The target is a CoA-binding protein from Bacteriovoracaceae.

Target sequence: MKVVVFGYSENPERYSNMAANLLHDYKHEVVTINPRQEEELKKINTTFHTLTLYVNPQISDKYQDLLLSSKPKRVIFNPGTENPALEKKFEAQGAEVVIGCTLVMLRTQQFD

Starting nanobody, numbered sequentially along the chain: EVQLVESGGGLVQAGGSLRLSCVASGITIESHMLAWYRQPPGNERDWVATIVFDYAFYADSVKGRFTVSRDNAKNTLYLQMNSLEPEDTATYYCWDLQSNIWGQGTLVTVSS

All structures and binding outcomes here are computed, not measured.

## Step 1: position 31

The first substitution is S to D at position 31, in CDR1. The starting design, which serves as the first template, has no reliable placement on the target, so S31 has no known partner. Carrying this substitution, the binder is predicted to be impaired in binding. It remains unplaced, leaving no contacts to explain the cost of the added charge.

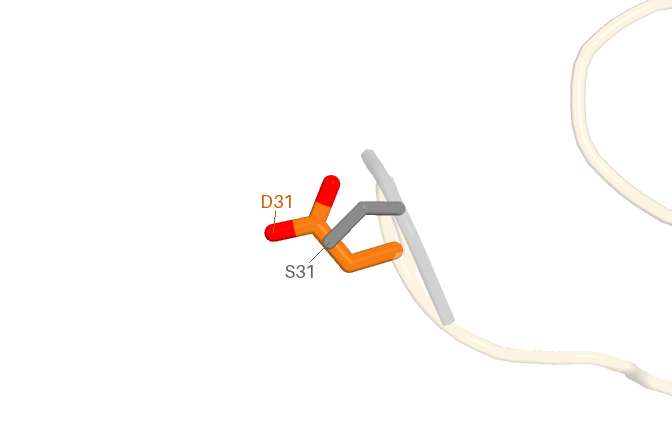
S to D at binder position 31, with no target residue near enough to draw; close-ups show the old side chain in gray, the new in orange and target residues in blue. The close-ups each come from a single predicted structure, whose polar contacts are dashed; the text goes by what most predictions agree on, which may be fewer bonds.

## Step 2: position 52

V to F at position 52 enlarges a CDR2 side chain whose contacts are undefined. Predicted affinity is compromised relative to the template. The aromatic ring brings no dependable binding mode, and V52 stays.

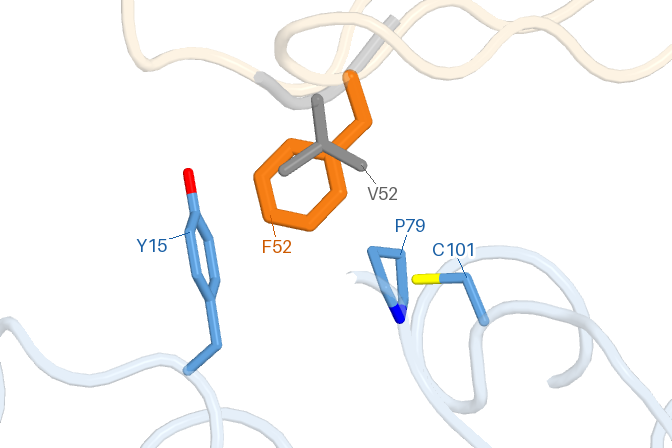
V to F at binder position 52, with target Y15, P79 and C101.

## Step 3: positions 57 and 97

F to M at position 57, in CDR2, comes with L to I at position 97, in CDR3. Neither original residue has an assignable contact. One would expect this variant to bind more weakly than the template. Its placement is still uncertain, and the effects of the two substitutions cannot be separated.

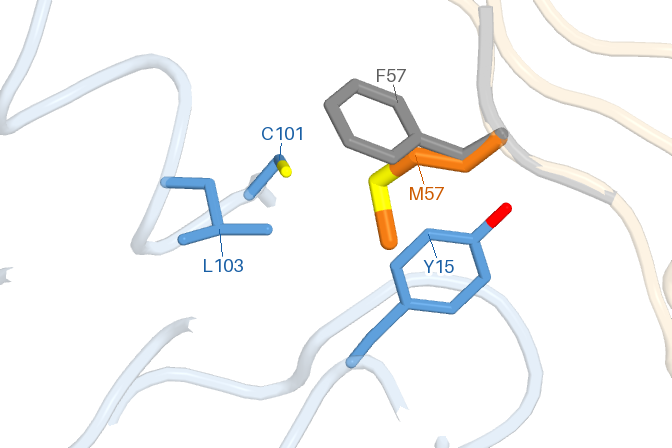
F to M at binder position 57, the old binder overlaid on the new pose, with target Y15, C101 and L103.

## Step 4: position 55

Y to V at position 55 replaces a CDR2 tyrosine, as yet without defined partners, with a small branched residue. By prediction, this variant binds less tightly than the template. Losing the ring or its hydroxyl could matter, but the model is too uncertain to say.

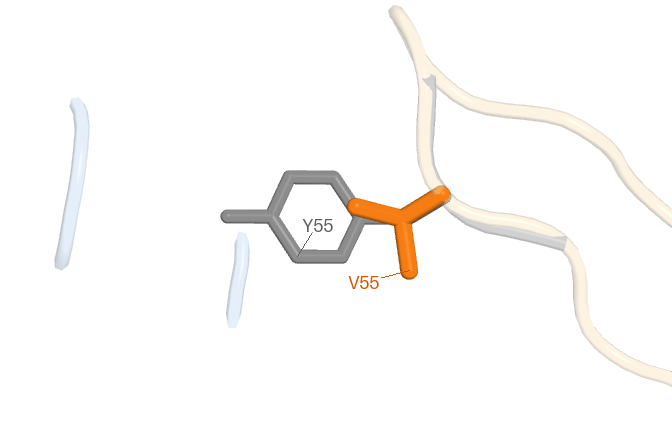
Y to V at binder position 55, the old binder overlaid on the new pose, with no target residue close enough to show.

## Step 5: position 32

H to L at position 32 makes a CDR1 residue of unknown contacts nonpolar. With this substitution, modelled binding is impaired. The binder again finds no settled position, so the cause is unclear and H32 remains.

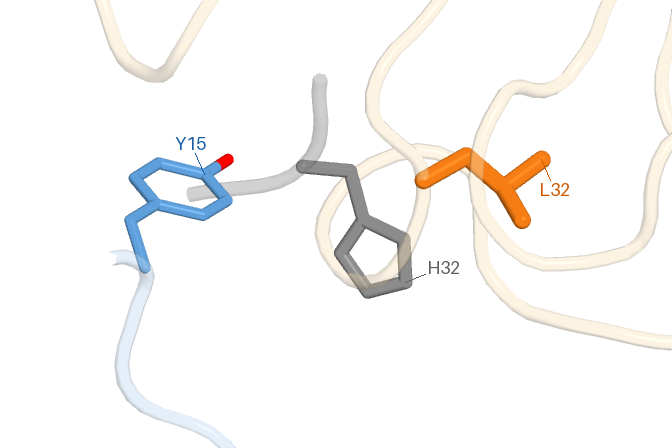
H to L at binder position 32, with target Y15.

## Step 6: positions 33 and 97

M to F at position 33, in CDR1, is paired with L to V at position 97. The template offers no trustworthy contacts for either. Computed affinity for the pair is compromised. No clear interface emerges to explain this, and the starting design is still the template.

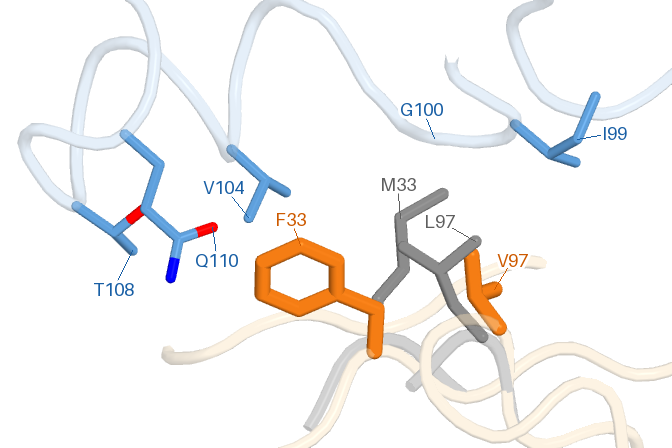
M to F at binder position 33 and L to V at 97, the old binder overlaid on the new pose, with target I99, G100, V104, T108 and Q110.

## Step 7: position 97

L to F at position 97 puts an aromatic ring in place of the CDR3 leucine, which has no established partner. One would expect this variant to bind far more tightly than the template.

The binder now has a credible pose, with F97 against target M18, L22, L103 and R107. These helical residues offer a largely hydrophobic surface, to which an arginine can contribute its aliphatic stem. A broad, flat ring probably spans it better than leucine does, or the isoleucine and valine of the earlier pairs. This variant becomes the template.

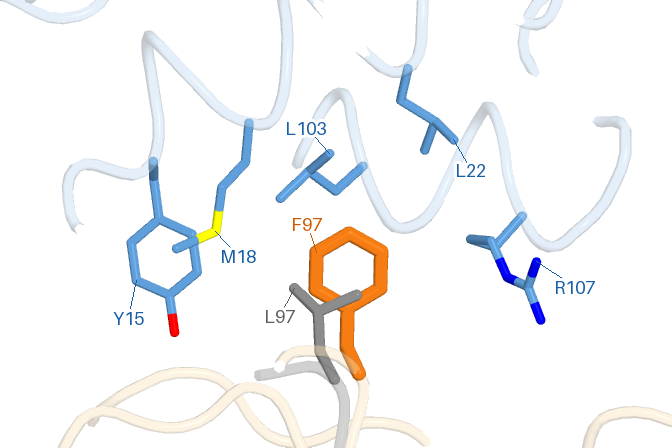
L to F at binder position 97, with target Y15, M18, L22, L103 and R107.

## Step 8: positions 33 and 53

This step combines M to I at position 33 with F to E at position 53, in CDR2. M33 lies against target L103 and V104, and its backbone hydrogen-bonds to target Y15. Binder F53 also rests on Y15. The variant is predicted to bind much less tightly than the template.

The pose is no longer reliable. Branched isoleucine may lack methionine's reach, and glutamate puts a charge where a nonpolar ring met Y15. Either could be responsible, and neither is kept.

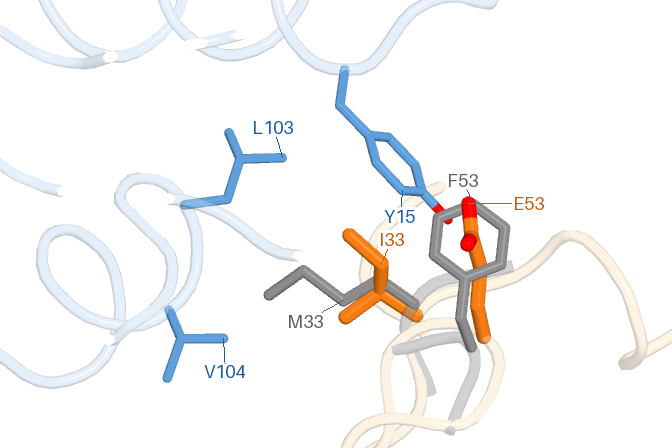
M to I at binder position 33 and F to E at 53, with target Y15, L103 and V104.

## Step 9: positions 32 and 33

H to E at position 32 accompanies M to F at position 33. H32 only grazes target Y15, while M33 has its backbone bond to Y15 and its side chain on L103 and V104. Carrying both substitutions, the binder is predicted to be severely impaired, and its placement becomes uncertain.

Every replacement of M33 so far has fared poorly, consistent with a need for a slender, flexible chain. Each came with another substitution, however, and here the new charge may also contribute.

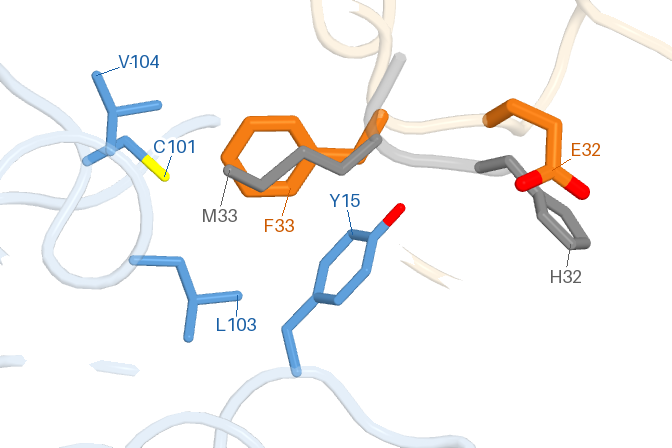
M to F at binder position 33 and H to E at 32, with target Y15, C101, L103 and V104.

## Step 10: position 53

F to M at position 53 changes a residue that leans on target Y15. Predicted affinity is improved over the template.

M53 keeps that contact and also reaches target P79. Methionine stays nonpolar, unlike the glutamate tried here, and its flexibility probably lets it settle between the tyrosine and proline rings more easily than phenylalanine. M53 joins F97 in the template.

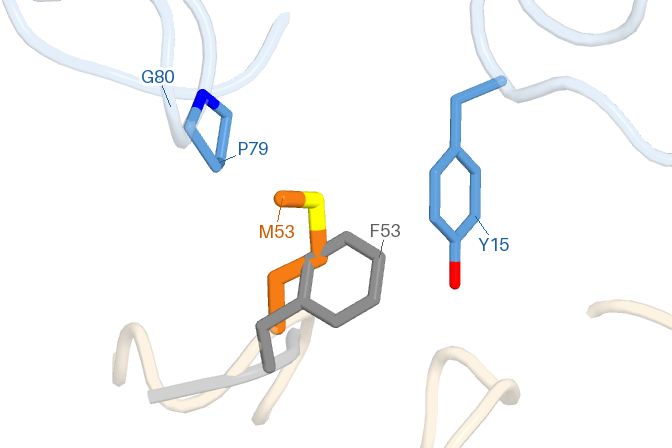
F to M at binder position 53, with target Y15, P79 and G80.

## Step 11: position 28

T to D at position 28 alters a CDR1 residue with no persistent target contact. One would expect this variant to bind about as tightly as the template. D28 also stays clear of the target, which likely explains why its charge matters little. The template retains T28.

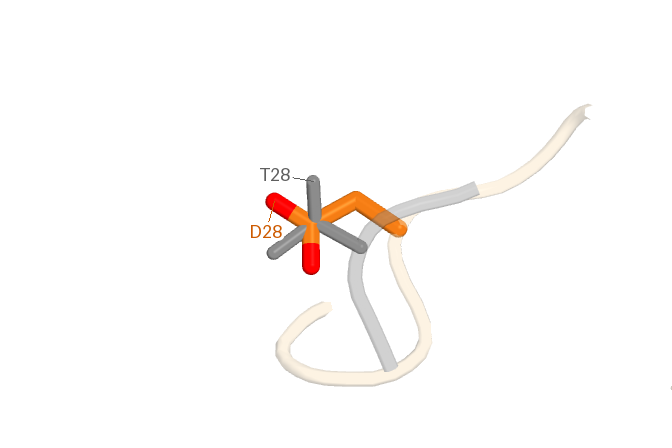
T to D at binder position 28, with no target residue within drawing range.

## Step 12: positions 50 and 57

T to G at position 50 and F to L at position 57 both fall in CDR2. T50 touches target V104, and F57 covers target G100, C101 and V104. This variant is computed to bind far less tightly than the template.

The binder loses its defined pose. Both substitutions remove material around V104, so poorer packing there is a plausible cause, though their shares are unknown. Both are discarded.

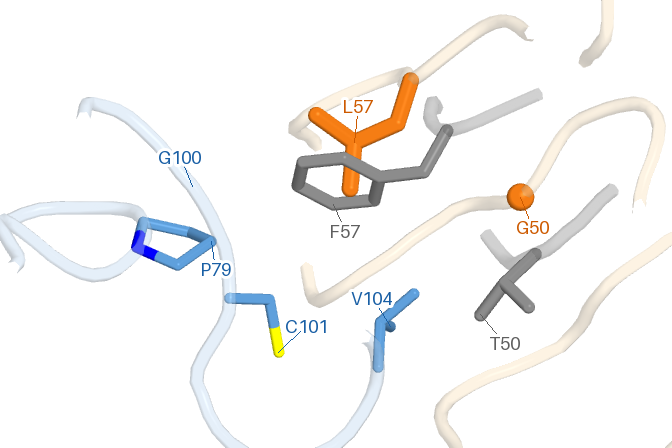
F to L at binder position 57 and T to G at 50, with target P79, G100, C101 and V104.

## Step 13: position 97

F to Y at position 97 adds a hydroxyl to the ring that sits against target M18, L22, L103 and R107. With it, the binder is predicted to be impaired relative to the template.

Y97 still meets L22 and R107 but loses M18 and L103. Burying a hydroxyl without a partner is costly, and the ring probably shifts to avoid doing so. Aromatic character alone appears insufficient, and F97 stays.

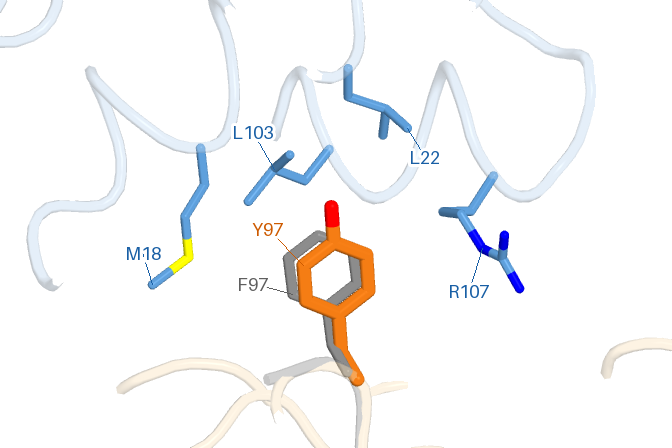
F to Y at binder position 97, with target M18, L22, L103 and R107.

## Step 14: position 95

W to F at position 95 shrinks a CDR3 residue that lies against target R107. Modelled affinity is heavily compromised.

F95 makes no lasting contact, and binder F97 loses target M18, L22 and L103. Elsewhere, binder M33 gains side-chain contact with target Y15 and C101, and binder V52 with target P79, without making up the deficit. The large indole, well suited to lying along an arginine, may also hold CDR3 where F97 can reach its patch. W95 is retained.

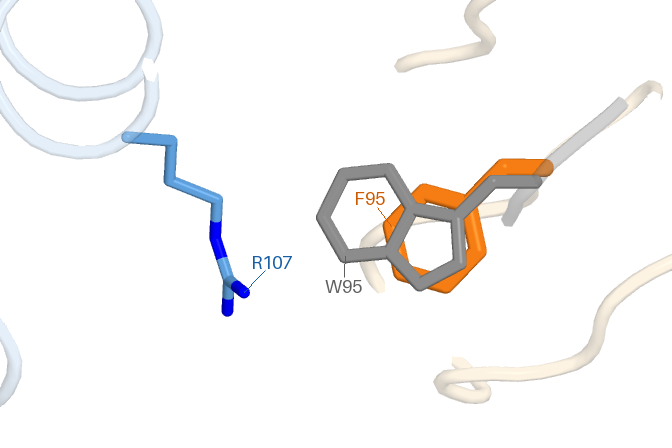
W to F at binder position 95, with target R107.

## Step 15: position 50

T to L at position 50 enlarges the residue touching target V104. One would expect this variant to bind much more weakly than the template.

No dependable pose survives. Leucine may crowd the site, or threonine's hydroxyl and branching may support the local structure. Together with the glycine variant, where position 57 also changed, this suggests a close fit for threonine, which stays.

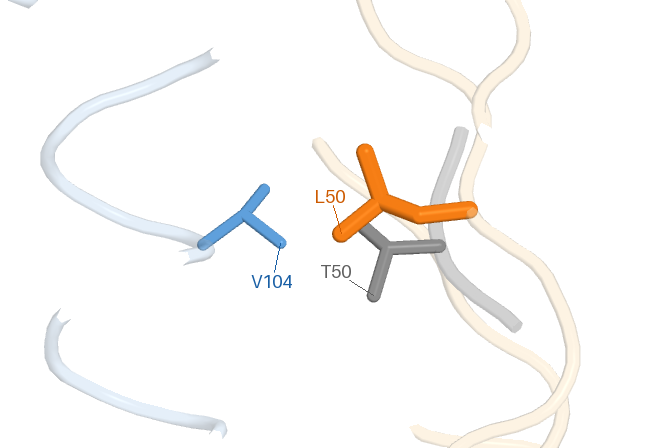
T to L at binder position 50, with target V104.

## Step 16: positions 29 and 56

I to V at position 29, in CDR1, comes with A to G at position 56, in CDR2. Neither residue touches the target consistently. The variant is predicted to bind more tightly than the template.

V29 and G56 make no steady contact either, but binder V52 now reaches target C101. The effect is presumably indirect, perhaps through a small adjustment of the loops. Neither substitution can be credited alone, and both enter the template.

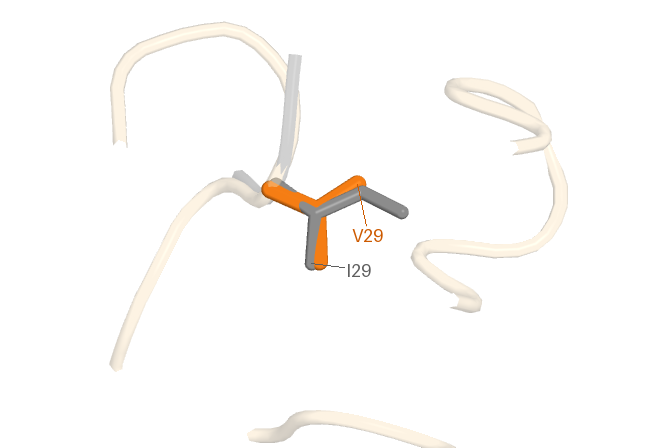
I to V at binder position 29, with no target residue near enough to appear.

## Step 17: positions 31 and 57

S to N at position 31 is combined with F to L at position 57. The S31 backbone hydrogen-bonds to target Y15, and F57 now spans target P79, G100, C101 and V104. Carrying this pair, the binder is predicted to be strongly impaired.

N31 merely brushes Y15, and L57 keeps only V104. Binder V52 loses target C101, while binder Y55 gains contact with target G80. Leucine seems too small to cover the target's loop surface, but the lost hydrogen bond could matter too. The template is unchanged.

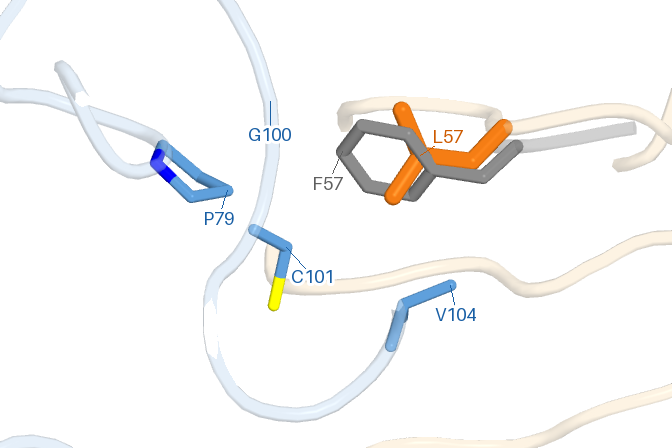
F to L at binder position 57, with target P79, G100, C101 and V104.

## Step 18: positions 57 and 97

F to Y at position 57 is paired with F to W at position 97. F57 covers target P79, G100, C101 and V104, while F97 meets target M18, L22, L103 and R107. Computed affinity is greatly compromised relative to the template.

Y57 forms a hydrogen bond to the G100 backbone but gives up P79. W97 loses M18, and binder M33 loses target V104. The larger rings probably disturb the fit by more than the new bond repays, though neither can be blamed individually. The template stands.

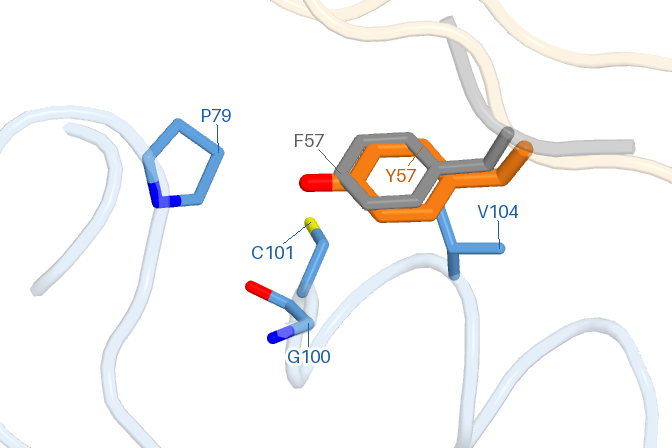
F to Y at binder position 57, with target P79, G100, C101 and V104.

## The resulting design

The best design overall is the template from step 16. It carries I to V at position 29, F to M at 53, A to G at 56 and L to F at 97. It has a confidently modelled interface and is predicted to bind far better than the start.

Final sequence: EVQLVESGGGLVQAGGSLRLSCVASGITVESHMLAWYRQPPGNERDWVATIVMDYGFYADSVKGRFTVSRDNAKNTLYLQMNSLEPEDTATYYCWDFQSNIWGQGTLVTVSS

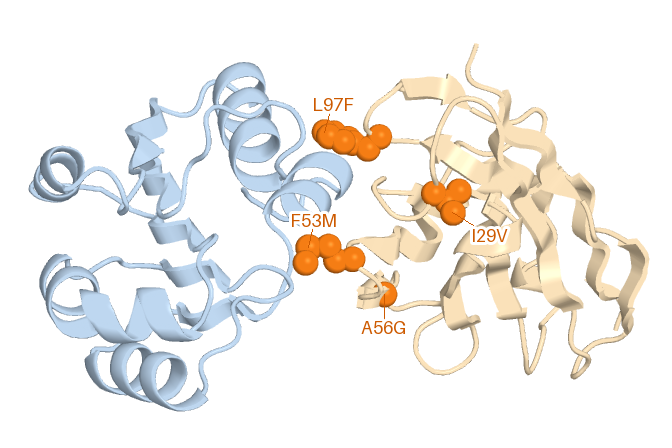
The whole final complex, with the target in pale blue, the binder in pale orange and the side chains that differ from the start as orange spheres.

## What this target wants

The predictions favor a closely fitted, mostly nonpolar interface. The clearest preference is for phenylalanine at binder position 97, against target M18, L22, L103 and R107, supported by tryptophan at 95 on R107. Binder Q98 also touches M18.

Around target V104, they favor keeping the binder's flexible M33, which also meets L103, its compact T50 and its flat F57, which extends over P79, G100 and C101. The evidence for M33 and F57 comes only from paired substitutions. Framework W47 contacts target V104 and T108 but is untested.

Toward target Y15 and P79, the models prefer a small hydrophobic valine at binder position 52 and a pliable methionine at 53, which ends up resting on P79. The binder's S31 backbone hydrogen-bonds to Y15. Its Y55 lies against target P79 and E82, with hydrogen bonds to E82 and the G80 backbone. V29 and G56 are favored as a pair, despite making no steady contact.

The predictions argue against a hydroxyl at binder position 97, a smaller ring at 95 and extra bulk at 50 or 52. Variants with an acidic residue at 31, 32 or 53, near target Y15, also fare poorly, the latter two in pairs, whereas aspartate at 28 is tolerated. Overall, they favor preserving the nonpolar fit over adding size or a hydrogen bond at its expense.